The target is a putative bacterial pterin-4-alpha-carbinolamine dehydratase.

Target sequence: MQKLNLTQIKKDLNDLPGWDFTNESIHKDLSFDSYLDGIAFVSQLAIKAEEHNHHPDLTVGWCKVGVTFTTHDAGGVTANDIIMAKEVEQILNE

Starting nanobody, numbered sequentially along the chain: QVQLVESGGGLAQAGGSLRLSCAASGRTRARLNDAWFRQPPGKEREFVAAGDWSGGSTYYADSVKGRFTISRDNAKNTVYLQMNSLKPEDTAVYYCAAVNGGWSDTPNQYNYWGQGTQVTVSS

A model of the two together, with the target as the first chain:
């Protein structure tokens, strides 16, 4: 999968609320009413990551989850990362 | 599904005050950040104010700074817009909007919208 340039990344992120691009990655921070709500979100995202064979780096804190996608083989953000960010948005809007 | 319902609109005189409420209902997996937009007669929808769920960060359009205050009561799942020193130029349909994470002054960055409440300010 080919690395996207900055112009394409900004265009794709224009439709992805709260995602930013930094350090060759895309990232979103989420807050939850409880720690376990955050864990439930992570569990549902994990299922999608396995289905796509493309996985996030996650930080899980007190009622907070940080989600980061990048494609290491490409050295940056690819269409696969954008697809996974859309999966996150679908989970959040369920 | 998240549903947003605005209330508190109506008629006010210039120099007066109104307080708008935006009650959220339904399920959300993550906490929502909120914004107010308005659509003056014959104009495009424009940004008014935004705030994060914690109340720690707030943002205002230049035209309303110092006069309008966004606030929230998370126990009631309700966001408020306190509008003071009202001007005829504030006449618009006011919309609340919400999004998981982040904030923006552009409407396409928000996932959930209310149906709007009319505010009319007479001289």
């Amino acid at each position: 999968m080919q690395k996207l340039n900055l112009t394409q990344i900004k265009k794709d992120l224009n439709d992805l609320p709260g995602w930013d691009f930094t350090n060759e990655s895309i990232h979103k921070d989420l807050s939850f009413d409880s720690y376990l709500d955050g864990i439930a979100f992570v569990s549902q995202l994990a299922i999608k990551a396995e289905e796509h064979n493309h996985h996030p780096d996650l930080t899980v804190g007190w009622c907070k989850v940080g989600v980061t996608f990048t494609t290491h083989d490409a050295g940056g953000v690819t269409a696969n990362d954008i697809i996974m960010a859309k999966e996150v948005e679908q989970i959040l809007n369920e | 599904q998240v549903q947003l319902v605005e209330s508190g609109g109506g008629l006010a005189q210039a120099g007066g005050s109104l307080r708008l409420s935006c009650a959220a209902s339904g399920r959300t997996r993550a906490r929502l950040n909120d914004a107010w937009f308005r659509q003056p007669p014959g104009k495009e929808r424009e940004f008014v104010a935004a705030g994060d769920w914690s109340g720690g960060s707030t943002y205002y359009a230049d035209s309303v700074k110092g006069r309008f205050t966004i606030s929230r009561d998370n126990a009631k799942n309700t966001v408020y817009l306190q509008m003071n020193s009202l001007k005829p130029e504030d006449t618009a349909v006011y919309y609340c909007a919400a999004v998981n994470g982040g904030w923006s002054d552009t409407p396409n960055q928000y996932n959930y919208w209310g149906q709007g409440t009319q505010v009319t300010v007479s001289s």

All structures and binding effects described here were predicted by computation, not measured.

The first step was R31T/G101A. In the binder's CDR1, Arg31 paired backbones with target Ser31, contacted Phe32 and formed a salt bridge with Asp33; Gly101 in CDR3 only grazed target Gly18, Lys28 and Asp29. The calculation disfavored the pair and could not place the variant reliably. Threonine's short, neutral side chain may have been a poor replacement, though either substitution could have been responsible.

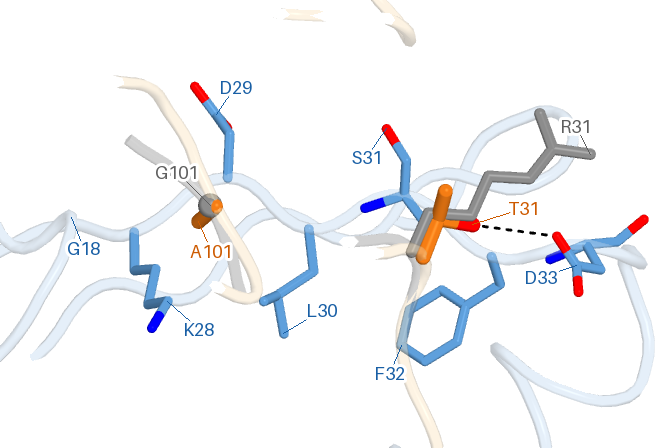
R31T/G101A near target Lys28 to Asp33, with old side chains gray, new ones orange and target residues blue. Throughout, dashed lines are the polar contacts of just the one model drawn; the text follows the consensus of the predictions, so the two can differ.

R27N/Y112N changed a CDR1 arginine that brushed target Glu94 and a CDR3 tyrosine hydrogen-bonded to target Asn93. It was predicted to impair binding, and its pose was uncertain. Asparagine can also hydrogen-bond, but perhaps lacked tyrosine's reach.

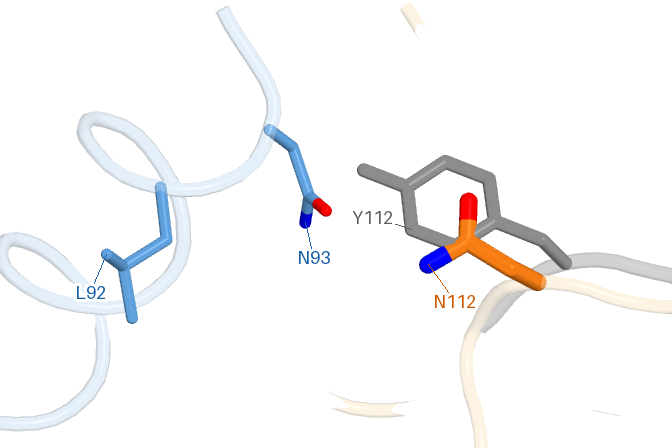
Y112N beside target Leu92 and Asn93.

Next came A30V/N100D. Binder Ala30 rested against target Leu30 and Phe32, while binder Asn100 touched Leu92 and bonded through its backbone to Lys28. The variant was inferior by the score, with no dependable placement. Valine may have crowded its site, or aspartate may have been repelled by target Glu89.

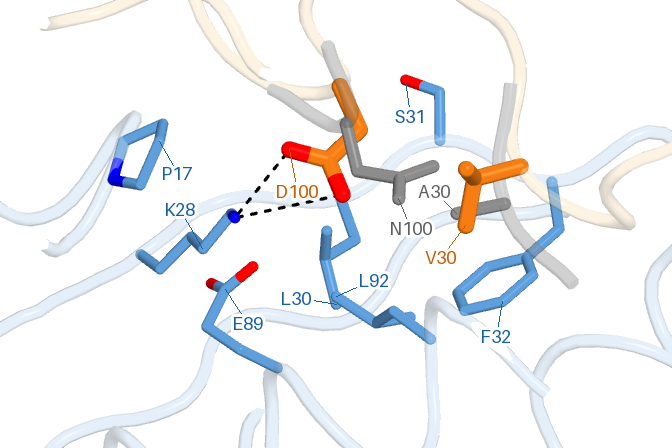
A30V/N100D among target Lys28, Leu30, Phe32, Glu89 and Leu92.

In R29S/Y112P, the tyrosine bonded to target Asn93 was replaced along with binder Arg29. That arginine lay against target Ile91 and Leu92, hydrogen-bonded to Gln44 and the Ile91 backbone, and formed a salt bridge with Glu94. These substitutions were expected to hurt, and left the pose unresolved. Serine probably could not span so many partners, and proline has no hydrogen-bond donor.

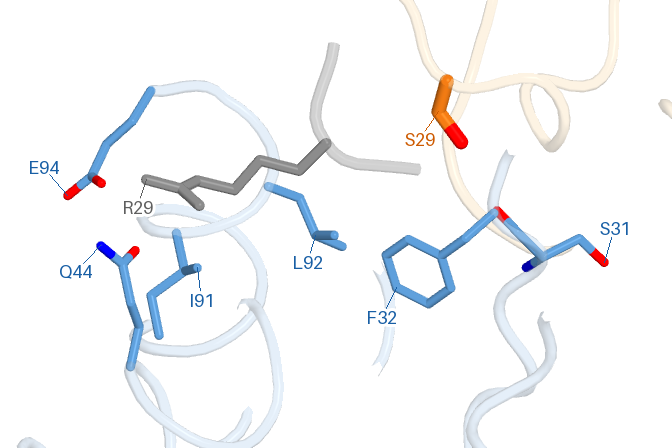
R29S overlaid on the template's pose, near target Gln44, Ile91, Leu92 and Glu94.

A30K/N111F enlarged the binder alanine beside target Leu30 and Phe32, and a CDR3 asparagine that skimmed target Pro17, Glu89 and Asn93. It was predicted to destabilize the complex. No trustworthy contacts emerged, but a charged lysine plausibly fitted badly against two hydrophobic residues.

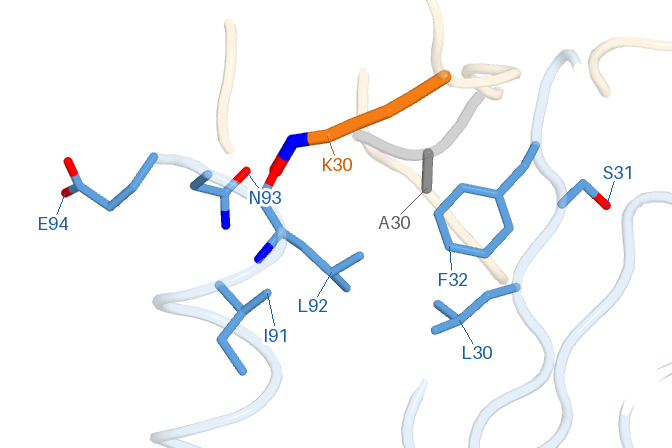
A30K near target Leu30, Phe32 and Leu92.

R31P/N111S altered the same lightly engaged asparagine, together with the arginine holding target Ser31 to Asp33. This step was disfavored by the calculation, and the binder's position was unclear. Proline lacks an amide hydrogen and restricts the backbone, which may have disrupted pairing with the target strand.

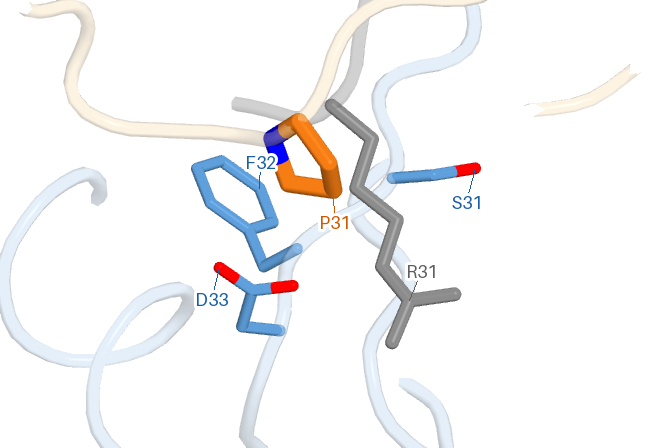
R31P beside target Ser31, Phe32 and Asp33.

With R31F/G101Q, an aromatic ring replaced the arginine paired with target Asp33, and glutamine replaced the glycine beside the target's Lys28 strand. Binding was predicted to be impaired, and no clear arrangement was found. Lost charge and added CDR3 bulk were both possible causes.

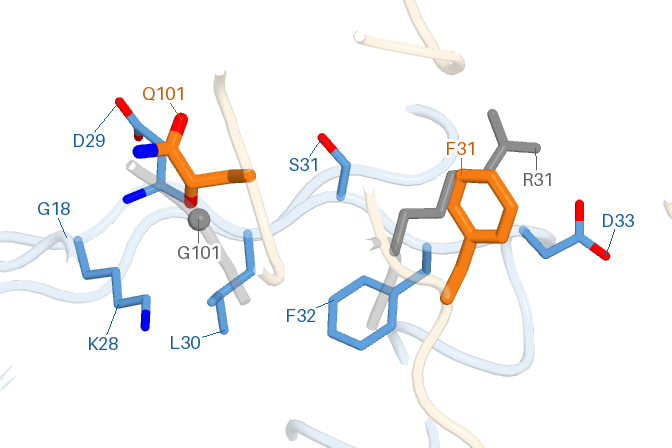
R31F/G101Q along target Lys28 to Asp33, with Gly18.

R31Y/V99Y put tyrosines in place of that arginine and of CDR3 Val99, which leaned on target Pro17. By the score it was inferior, with an unreliable pose. Aromatic rings often stack well on proline, but these may have been too large for their sites.

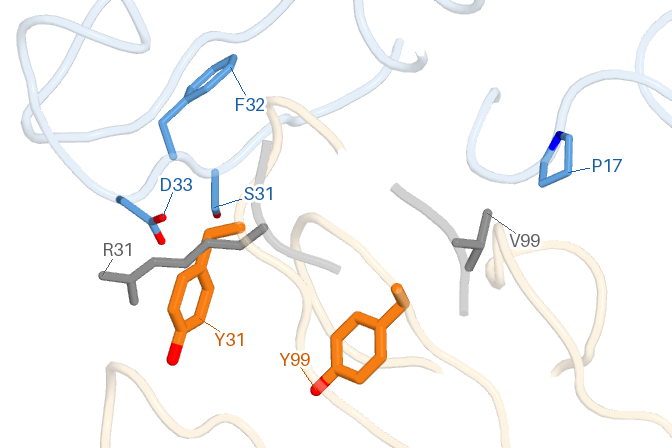
R31Y/V99Y with target Pro17 and Ser31 to Asp33.

N100K/N111Q lengthened two CDR3 residues: Asn100, in contact with target Lys28 and Leu92, and Asn111, at the fringe of target Pro17, Glu89 and Asn93. The calculation strongly favored it, and it became the template. Lys100 kept the backbone bond to Lys28 and hydrogen-bonded to Asn93 and the Leu92 backbone, while Gln111 settled against Pro17. Binder Gly102 gained a backbone pairing with target Asp29. The binder's Arg29 lost its packing against Ile91, its Ala30 left Leu30, and its Trp53 lost a bond to Ser31. Longer side chains probably anchored CDR3 better, with lysine's positive charge suiting the exposed carbonyls at a helix end, but neither substitution was tested alone.

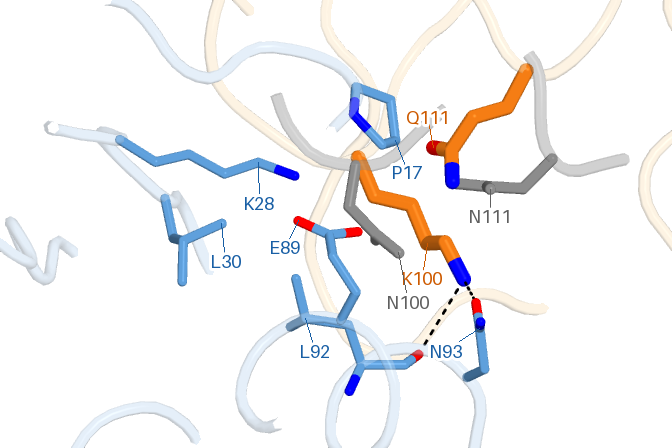
N100K/N111Q with target Pro17, Lys28, Glu89, Leu92 and Asn93.

R29Y/R31L/G101A replaced the binder arginines that formed salt bridges with target Glu94 and Asp33, plus the glycine skirting target Pro17, Gly18 and Lys28 to Leu30. It was predicted to destabilize the complex severely, and gave no credible pose. Removing two positive charges from an acidic surface was a likely contributor.

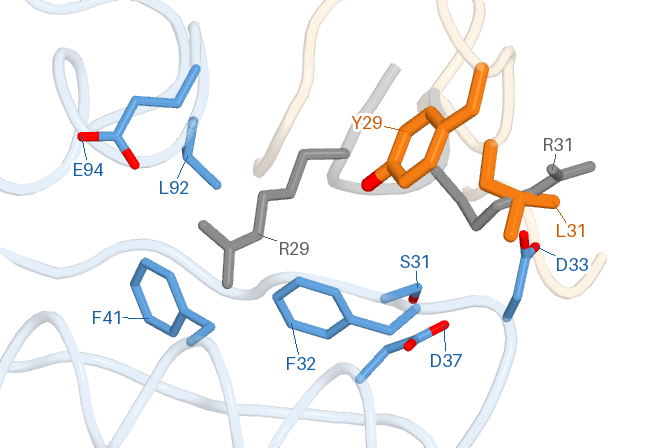
R29Y/R31L overlaid on the template's pose, near target Phe32, Asp33, Phe41 and Glu94.

S54T/G101T introduced threonine at that glycine and at CDR2 Ser54, which only just reached target Lys64. The variant was far inferior by the score and could not be positioned with confidence. A branched side chain at 101 may have lacked room between the target's loop and strand.

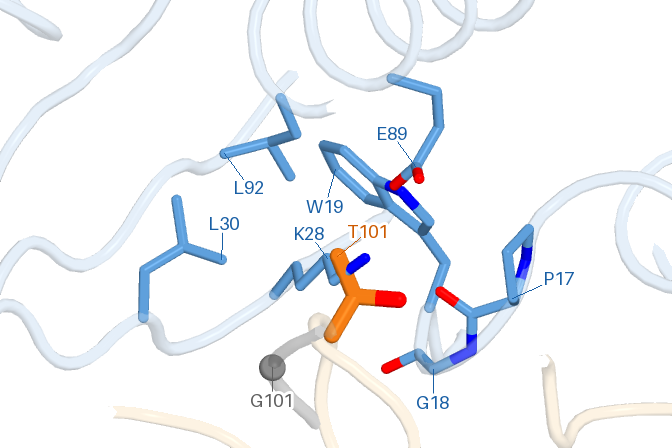
G101T overlaid on the template's pose, near target Pro17, Gly18, Lys28 and Leu30.

A30L/S54R/G101S enlarged three small binder residues, respectively against target Phe32, near Lys64 and alongside the Lys28 strand. This was expected to hurt greatly, and the binding mode was undefined. Crowding at 30 or 101 was plausible, as was repulsion between the new arginine and Lys64.

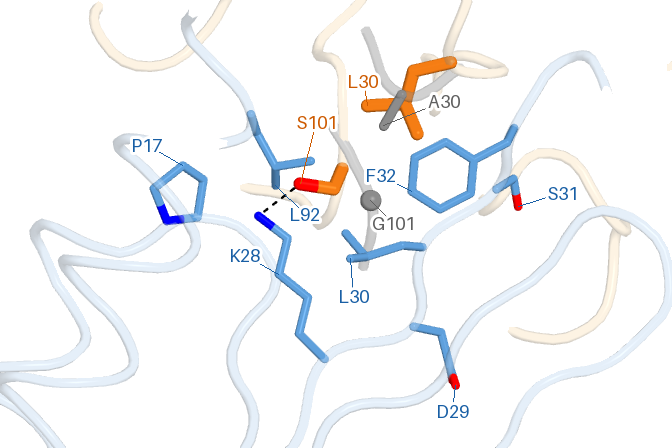
A30L/G101S near target Pro17, Lys28, Leu30 and Phe32.

R31G/S54D/G101L removed the side chain lying along target Ser31 to Asp33, put an acid near target Lys64, and filled the glycine position beside target Gly18. The calculation heavily disfavored the result, finding no convincing pose. Any attraction to Lys64 was presumably outweighed by a looser CDR1 or an overfilled position 101.

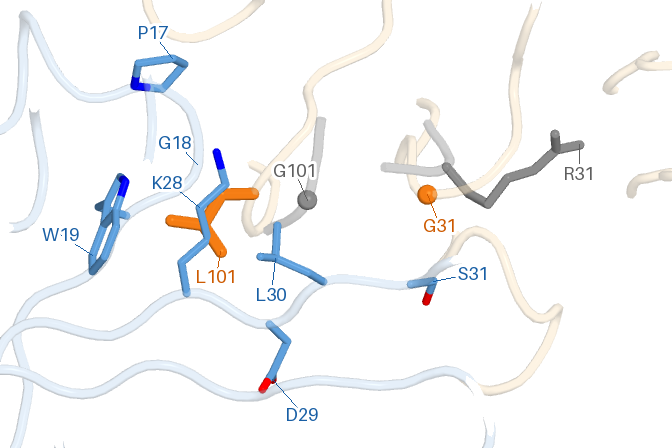
R31G/G101L overlaid on the template's pose, near target Gly18 and Lys28 to Ser31.

N108T/Q111N changed two CDR3 residues, Asn108 in slight contact with target Asn14 and Gln111 against target Pro17. A large impairment of binding was predicted, with the pose in doubt. Returning to the shorter asparagine may have weakened the Pro17 contact, suggesting that glutamine mattered, although N108T confounded the comparison.

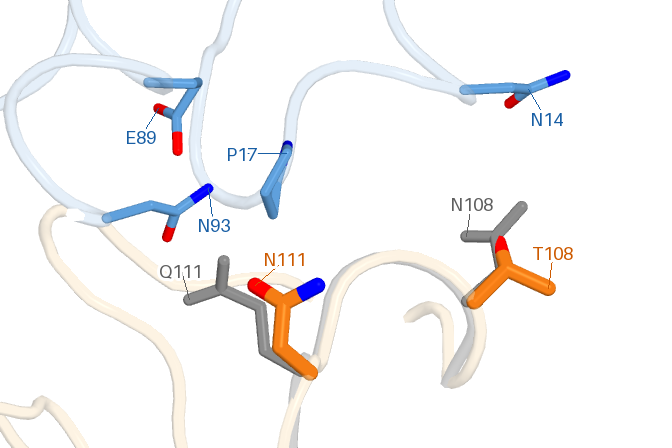
N108T/Q111N overlaid on the template's pose, near target Asn14, Pro17 and Asn93.

R29L/K100D/G101P replaced the binder arginine bonded to target Gln44 and Glu94, the lysine bonded to target Leu92 and Asn93, and the adjacent glycine. The complex was predicted to be greatly destabilized, and no firm placement resulted. Neither leucine nor aspartate can donate the old side-chain hydrogen bonds, and proline may have distorted CDR3.

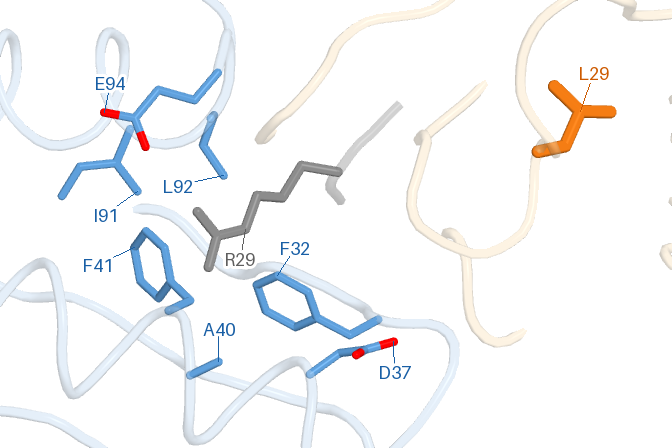
R29L overlaid on the template's pose, near target Phe41, Ile91, Leu92 and Glu94.

R31Y/S54N combined tyrosine at the binder position facing target Ser31 to Asp33 with asparagine at the serine near target Lys64. It proved much inferior by the score, its pose ambiguous. As with the earlier tyrosine, a bulky neutral ring may have suited position 31 poorly.

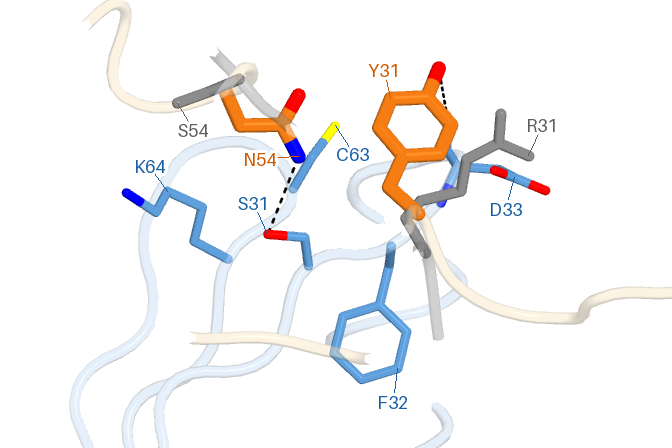
R31Y/S54N with target Ser31, Phe32, Asp33 and Lys64.

R31K/D34N exchanged that same arginine for lysine and neutralized CDR1 Asp34, which had no persistent target contact. It was predicted to improve binding and was carried forward as the template. Lys31 preserved the Ser31 backbone pairing, the Phe32 contact and the Asp33 salt bridge, and Asn34 remained unengaged. Binder Asn108 gained a hydrogen bond to target Asn14, while binder Lys100 lost its bond to the Leu92 backbone. These contacts did not clearly explain the gain; removing a negative charge from a binder facing an acidic target may have helped.

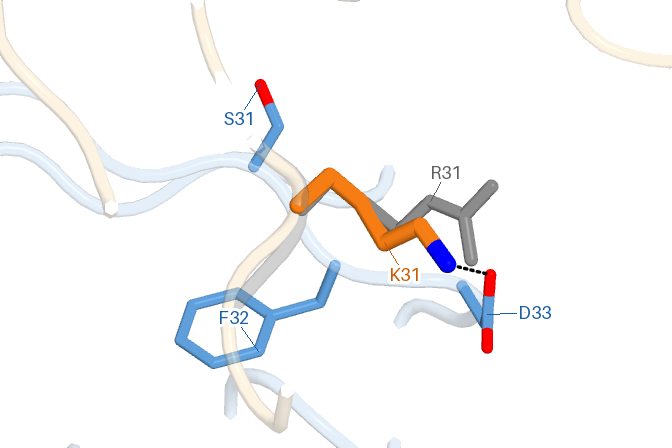
R31K beside target Ser31, Phe32 and Asp33.

S54T/G55K/V99I changed the binder serine near target Lys64, the neighboring glycine, which had no lasting contact, and the valine on target Pro17. Favored by the calculation, it became the next template. Thr54 nestled against target Asp29 and Lys64, hydrogen-bonded to Ser31, and bonded through its backbone to Lys64. Lys55 also lay against Asp29. Ile99 stayed on Pro17, joined by binder Gln109, and Lys100 regained its Leu92 bond. Binder Lys31 lost Asp33, and binder Arg29 left Phe41. Fuller CDR2 engagement probably helped, though the three contributions were not separated. Threonine's fit here made G101T the likelier liability in the earlier S54T/G101T step.

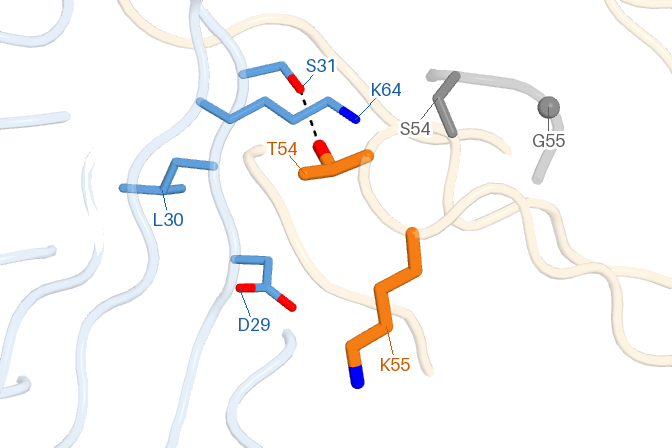
S54T/G55K with the old binder overlaid on the new pose, near target Asp29, Ser31 and Lys64.

I99D/G101R/G102V replaced the binder isoleucine on target Pro17 and two glycines running lightly past target Gly18, Lys28 and Asp29. It was expected to hurt substantially, and its placement was unreliable. Aspartate probably made a poor partner for the proline ring, and the larger side chains may have pushed CDR3 off the strand.

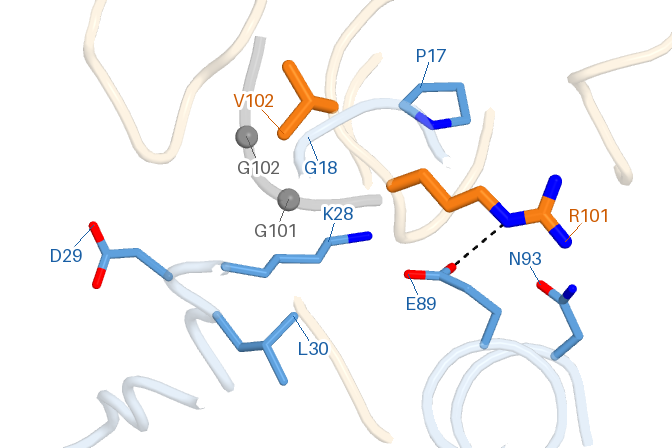
G101R/G102V near target Pro17, Gly18, Lys28 and Asp29.

The best design overall carried R31K/D34N/S54T/G55K/V99I/N100K/Q111 substitutions only from the three retained steps, with Gln111 supplied by N111Q. It was far superior to the start by the score, and its interface was predicted with confidence.

Final sequence: QVQLVESGGGLAQAGGSLRLSCAASGRTRAKLNNAWFRQPPGKEREFVAAGDWTKGSTYYADSVKGRFTISRDNAKNTVYLQMNSLKPEDTAVYYCAAIKGGWSDTPNQYQYWGQGTQVTVSS

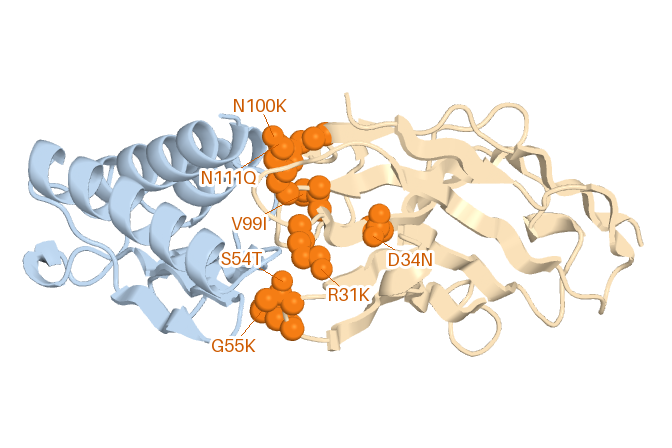
The final complex, with the target pale blue, the binder pale orange and side chains differing from the start as orange spheres.

The predictions favored a binder that gripped the target's Lys28 to Ser31 strand through backbone hydrogen bonds from Lys31 and Lys100, with long, positively charged side chains reaching outward. Binder Arg29 held target Gln44, the Ile91 backbone and Glu94, while Lys100 held the helix end at Leu92 and Asn93. Position 31 did best as lysine or arginine, although binder Arg27 supplied the Asp33 salt bridge in the final model. Target Phe32 suited a small alanine at binder position 30, and target Pro17 was covered by Ile99, Gln109 and Gln111. In CDR2, a compact hydroxyl residue at 54 and lysine at 55 engaged target Asp29, Ser31 and Lys64.

The calculations argued against removing the positive charge at binder positions 29 or 31, placing acids at 99 or 100, enlarging Ala30, shortening Gln111 and replacing Tyr112. Every variant that gave up Gly101 was also disfavored, despite its sparse contacts. Because substitutions always came in groups and the disfavored variants lacked reliable poses, these position-by-position preferences remained inferences.